# Fitting a helical minibinder to PTS glucose transporter subunit IIB

The site considered here, on PTS glucose transporter subunit IIB from Vibrionaceae, poses a problem of mixed chemistry. Positively charged side chains and a polar loop lie beside strands that expose both hydrophobic side chains and backbone groups. A binder must cover the nonpolar surface while compensating the polar groups from which it displaces water.

Target sequence: MLNRLRQFFHFLTKTNPNIEQEVDDVIAALGGLDNILQSGACATRLRMHLNDTGRVDSEALKQLGAFGVVRLDKQNVQVIFGLKANSYSQLIEQKLQQLK

Starting minibinder, 88 residues: SNYAPKVLDRLENILMETNSIEEKIFAMGLTIAVAKLQEEVSPLEMLKAVREEVKIVIKQLSESSKKRFEDLLEFINKLIKRAEAEEN

Predicted complex (target, then binder):
Amino acid sequence: MLNRLRQFFHFLTKTNPNIEQEVDDVIAALGGLDNILQSGACATRLRMHLNDTGRVDSEALKQLGAFGVVRLDKQNVQVIFGLKANSYSQLIEQKLQQLK
Amino acid sequence: SNYAPKVLDRLENILMETNSIEEKIFAMGLTIAVAKLQEEVSPLEMLKAVREEVKIVIKQLSESSKKRFEDLLEFINKLIKRAEAEEN
Repeated sequence: MLNRLRQFFHFLTKTNPNIEQEVDDVIAALGGLDNILQSGACATRLRMHLNDTGRVDSEALKQLGAFGVVRLDKQNVQVIFGLKANSYSQLIEQKLQQLK
Repeated sequence: SNYAPKVLDRLENILMETNSIEEKIFAMGLTIAVAKLQEEVSPLEMLKAVREEVKIVIKQLSESSKKRFEDLLEFINKLIKRAEAEEN
């Protein structure tokens, strides 16, 4: 009984928050879903077309694991997340499709 | 800022094209360096700092892995010349 509880605790501590919860936090740091017009990615970068890049919280993105934020103009930003960028882009696009 | 996407594109090509774990590790390290530097210094300063990091990486690579990073170094040198011309 105690050993099963210990194994369950180790399972929980090894499986940190899932990618979908991380994506909700990323969307908030991008200024909310209503700030996102289009989501894309390349191998290491989340490529975002936004209404207003001024609403992007770069510090929040870095706390979420971004290595840097490249602001191209007032509507376009790239977030260097590494290899999880593709997963974030796909989940963000799913949420965008649910609105339209 | 203007040059970071171009360097990142070349690093991503290395990441996706190579089967070498060594090359993937170094390409990812350089990607992180570009990501951080482009927020801290000018585009020209970022290119020069990344150039020095690439030189260090080349010295540590096995001979079979040097070519991709030597090509990256040449590309960065071309970007530096372009960036210097734009400042004048």

All structures and outcomes described here are computed, and none comes from a binding measurement.

In the starting model, the binder's first helix faces the target's Cys42–Thr44 loop, Arg45 and Arg47, while its second lies against target Phe67–Val70 and Ile80. Mutations are always in the binder, and each mutant is made from and compared with the incumbent, the best design so far.

## The first helix and the target loop

For Pro5→Tyr, Glu12→Asp, Gln38→Ser and Ser64→Glu together, the model expects binding to fall sharply. In the incumbent, binder Glu12 lies along the target loop, hydrogen-bonds to Thr44 and forms a salt bridge with Arg45, while Gln38 bonds to the backbone of target Val69. Binder Pro5 only grazes the strands, and Ser64, in the fourth helix, makes no lasting contact. The mutant cannot be placed reliably, so the damage cannot be assigned to one mutation.

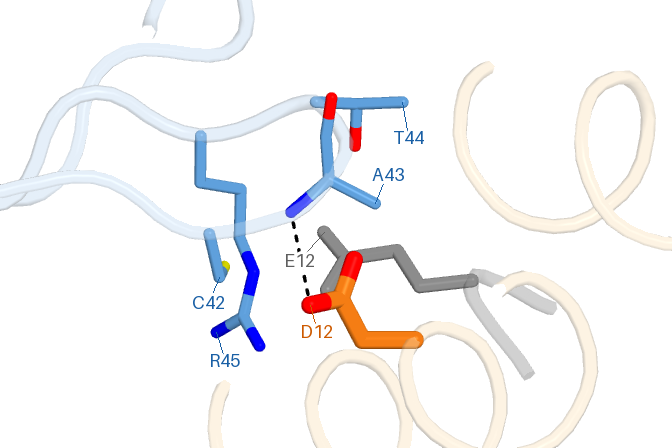
Glu12→Asp beside target Cys42, Ala43, Thr44 and Arg45, with the old side chain gray, the new one orange and target residues blue. Each close-up shows one of several predicted models, with close polar atoms joined by dashes; only those that persist from model to model count as bonds in the text.

When it comes to Lys6→Glu, Glu12→Asp, Ala49→Ile and Ala85→Glu, predicted binding stays about where it was, and the incumbent stands. Only position 12 touches the target. The shorter aspartate gives up target Cys42 and the bond to the Thr44 backbone, but keeps the Ala43 contact, a Thr44 hydrogen bond and the Arg45 salt bridge. Either acid apparently serves, which suggests that the previous loss involves the other mutations.

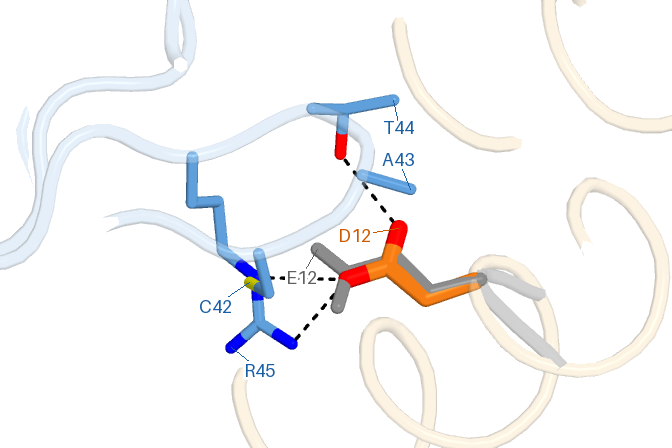
Glu12→Asp near target Cys42 through Arg45, with the old binder overlaid on the new pose.

With Asp9→Asn, Glu12→Ile, Ala35→Ile and Gln38→Ile, the binder is predicted to hold the target far more loosely. No dependable pose emerges. Binder Asp9 ordinarily pairs with target Arg45 and Arg47, so this mutant removes both acids facing the arginines. It also enlarges Ala35, which rests on target Phe67 and Ile80. Lost charge and crowding are both plausible causes.

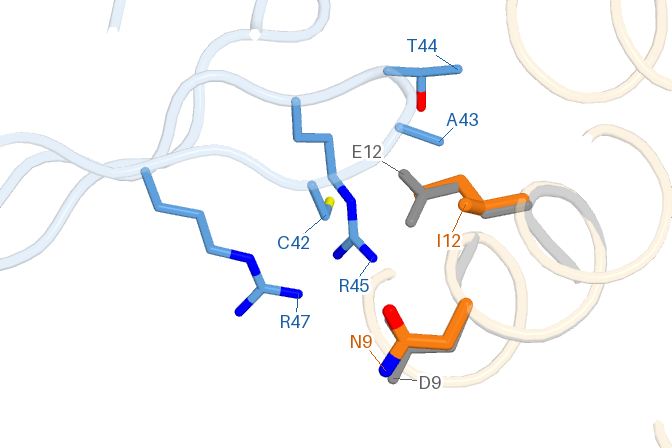
Glu12→Ile and Asp9→Asn overlaid on the earlier pose, with target Cys42 through Arg45 and Arg47.

The combination of Glu12→His, Ile32→Ala, Ala35→Gly and Glu39→Ile is computed to be strongly unfavorable for binding, leaving the complex poorly defined. Histidine is an unlikely substitute for a carboxylate, and trimming binder positions 32 and 35 removes carbon that covers target Phe67. Isoleucine also cannot reproduce the salt bridge from binder Glu39 to target Lys62. Any of these losses could contribute.

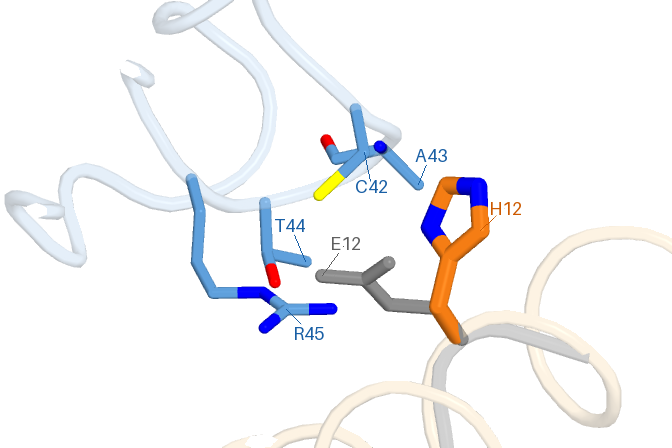
Glu12→His overlaid on the earlier pose, with target Cys42 through Arg45.

## The target strands and their margins

The binder with Leu8→Glu alone is a much weaker predicted hit than the incumbent. Leu8, in the first helix, nestles against target Arg45 and Ile80, whereas the mutant finds no convincing placement. Although an acid near an arginine looks attractive, this position probably needs hydrocarbon to cover Ile80, and a carboxylate there would be costly to strip of water.

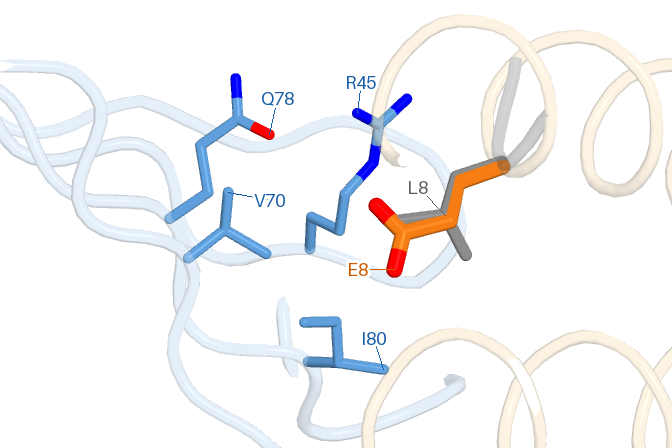
Leu8→Glu overlaid on the earlier pose, with target Arg45, Val70, Gln78 and Ile80.

For Pro5→Trp, Asp9→Trp, Glu12→Leu and Thr31→Ile, the model expects a steep fall in binding and offers no trustworthy pose. The acids that engage target Arg45 and Arg47 are again removed. Added hydrophobic bulk apparently fails to compensate, although the individual effects cannot be separated.

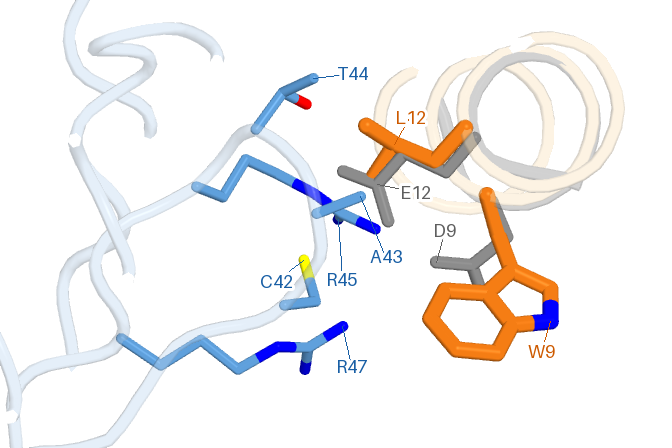
Glu12→Leu and Asp9→Trp overlaid on the earlier pose, with target Cys42 through Arg45 and Arg47.

When it comes to Gly29→Ile, Ala35→Thr, Gln38→Arg and Met46→Leu, predicted binding gets much worse and the placement becomes uncertain. Threonine brings a branched, polar group toward target Phe67 and Ile80, and arginine may lose glutamine's bond to target Val69. Binder Gly29 and Met46 have no regular target partner, but replacing them could disturb the binder's own packing.

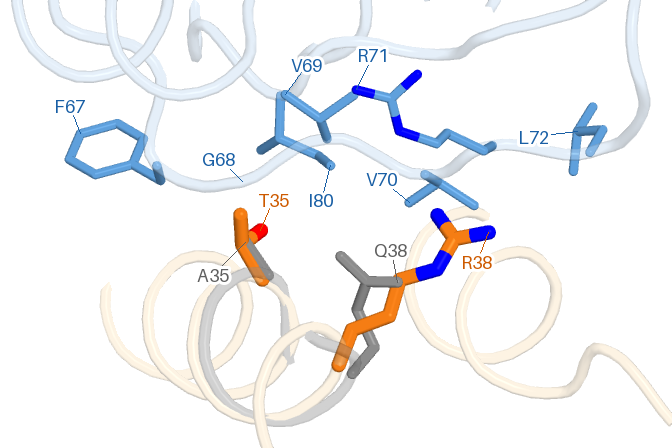
Ala35→Thr and Gln38→Arg overlaid on the earlier pose, with target Phe67 through Leu72 and Ile80.

With Thr31→Val, the binder is predicted to hold the target more tightly, and this mutant becomes the incumbent. The residue, in the second helix, only brushes target Thr44 and Ile80 before and after, so the contacts do not explain the gain. Valine exchanges a hydroxyl for a methyl group with little change in shape, which may suit a partly buried position.

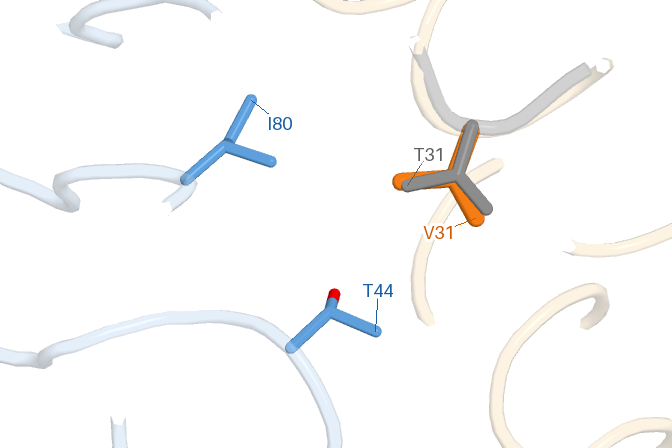
Thr31→Val beside target Thr44 and Ile80.

Pro5→Val is predicted to be unfavorable for binding. In the new incumbent, this proline near the start of the first helix rests against target Val70. Valine makes only glancing contact with target Arg45, Val70, Leu72 and Gln78, so the loss may reflect a looser fit than the compact ring provides.

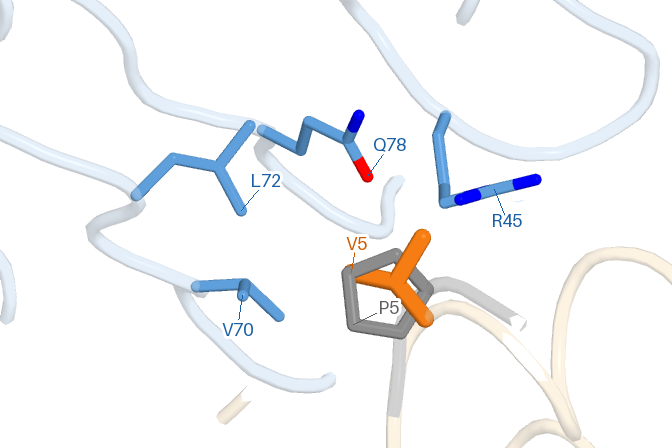
Pro5→Val beside target Arg45, Val70, Leu72 and Gln78.

The binder with Ala35→Tyr is a far weaker predicted hit than the incumbent and has no well-defined pose. Alanine's methyl group fits against target Phe67 and Ile80, and a phenol ring probably cannot enter that space without pushing the second helix away. Crowding here could also contribute to the earlier losses involving isoleucine and threonine.

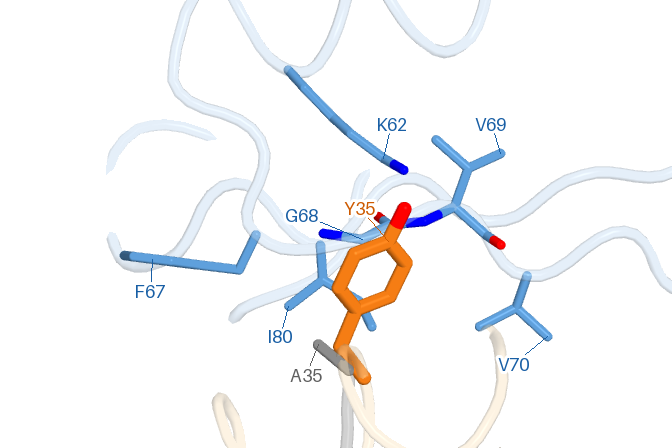
Ala35→Tyr overlaid on the earlier pose, with target Lys62, Phe67 through Val70 and Ile80.

## Polar contacts with the target backbone

For Glu12→Gln, the model expects binding to fall greatly. The incumbent's glutamate bonds to the backbone of target Ala43 and Thr44 and pairs with Arg45, while the mutant cannot be positioned with confidence. Because glutamine preserves the length and can still form hydrogen bonds, the negative charge appears to be the essential feature.

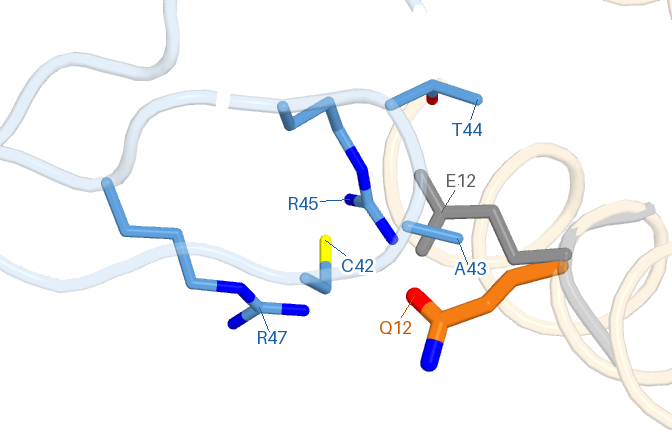
Glu12→Gln overlaid on the earlier pose, with target Cys42 through Arg45 and Arg47.

When it comes to Gln38→Asn, predicted binding gets worse. Glutamine hydrogen-bonds to the backbone of target Val69 and leans on Val70, whereas asparagine scarcely reaches either. The amide is retained, so the missing methylene group is the likely cause.

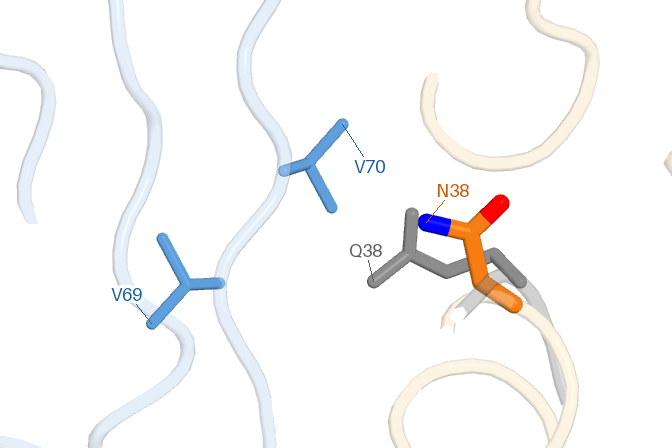
Gln38→Asn beside target Val69 and Val70.

With Pro5→Val, Glu12→Asp, Ser42→Gly and Glu52→Lys, the binder is predicted to bind more tightly, and all four mutations pass into the incumbent. Binder Asp12 keeps the Ala43 contact, a Thr44 hydrogen bond and the Arg45 salt bridge on the target, but loses the backbone bonds. Binder Val5 touches only lightly, and Gln38 no longer packs against target Val70. Binder positions 42, in a loop, and 52, in the third helix, make no sustained contact. Nothing in these contacts explains the gain, particularly as Pro5→Val alone is detrimental.

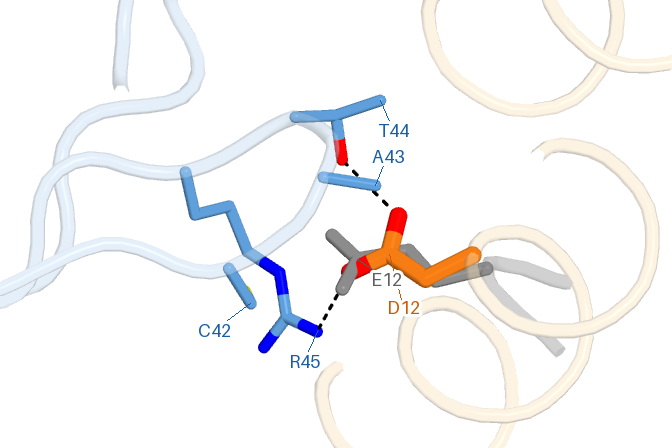
Glu12→Asp beside target Cys42, Ala43, Thr44 and Arg45.

## The contact face and its surroundings

The combination of Val5→Asp, Val7→Ile, Leu8→Phe and Glu53→Leu is computed to be strongly unfavorable for binding. Yet binder Asp5 gains a salt bridge to target Arg45, a hydrogen bond to Gln78 and packing against Leu72. Binder Phe8 keeps leucine's partners, Met28 gains contact with target Thr44, and positions 7 and 53 stay off the interface. The contacts leave the loss unexplained, and show that added interactions need not improve a design.

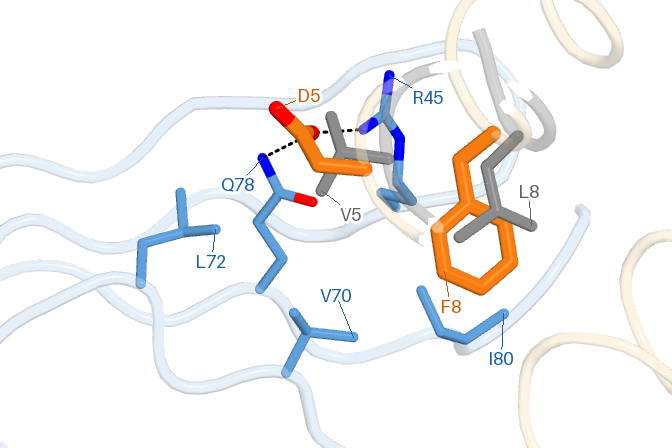
Val5→Asp and Leu8→Phe beside target Arg45, Val70, Leu72, Gln78 and Ile80.

The binder with Asp9→Glu and Ala35→Leu is a much weaker predicted hit than the incumbent, with no reliable pose. Glutamate retains the charge that pairs with target Arg45, while leucine adds bulk against target Phe67 and Ile80. Given the tyrosine result, crowding is the likelier cause, though the longer acid is not tested alone.

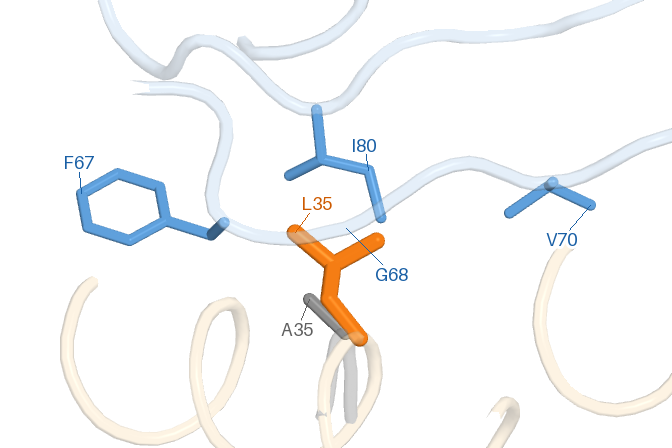
Ala35→Leu overlaid on the earlier pose, with target Phe67, Gly68, Val70 and Ile80.

For Lys6→Asp and Phe69→His, the model expects binding to rise, and both are carried forward. Neither position, in the binder's first and fourth helices respectively, contacts the target consistently before or after. A more negative first helix might complement the target's arginines, but the contacts offer no explanation and neither mutation is isolated.

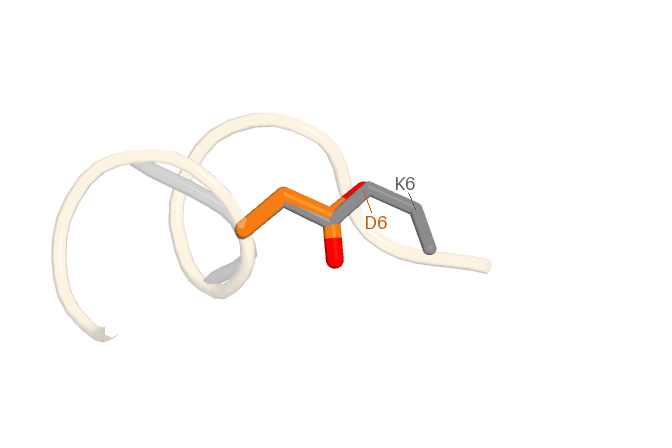
Lys6→Asp, with the old binder overlaid on the new pose and no target residue near enough to draw.

## The interface as a whole

This last mutant is the best design overall, with far better predicted binding than the start. It carries Pro5→Val, Lys6→Asp, Glu12→Asp, Thr31→Val, Ser42→Gly, Glu52→Lys and Phe69→His.

Final sequence: SNYAVDVLDRLDNILMETNSIEEKIFAMGLVIAVAKLQEEVGPLEMLKAVRKEVKIVIKQLSESSKKRHEDLLEFINKLIKRAEAEEN

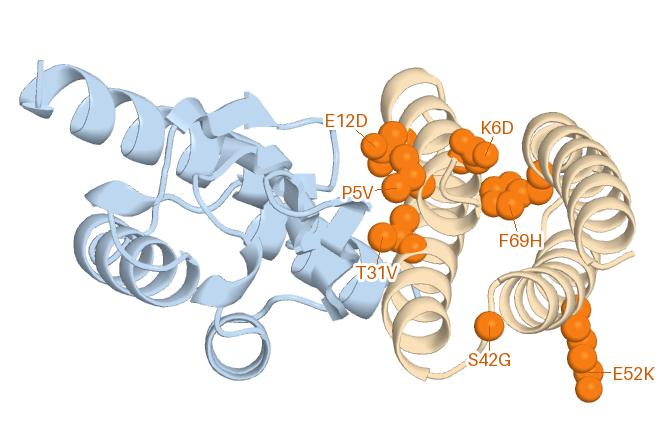
The final complex, with the target pale blue, the binder pale orange and side chains that differ from the start as orange spheres.

On the binder's first helix, the predictions favor an acid, aspartate or glutamate, at position 12 to engage target Thr44 and Arg45, and leucine at position 8 against target Arg45 and Ile80. The best design also keeps Asp9 paired with target Arg45 and Arg47. On the second helix, they favor valine over threonine at position 31, a small alanine at 35 against target Phe67 and Ile80, and a glutamine at 38 long enough to reach the target's Val69 backbone. Binder Ile32 on target Phe67 and Glu39 on target Lys62 complete this face, although, like Asp9, neither is tested alone.

The changes the predictions most clearly disfavor are neutralizing position 12, placing an acid at position 8, adding bulk at position 35 and, less severely, shortening position 38.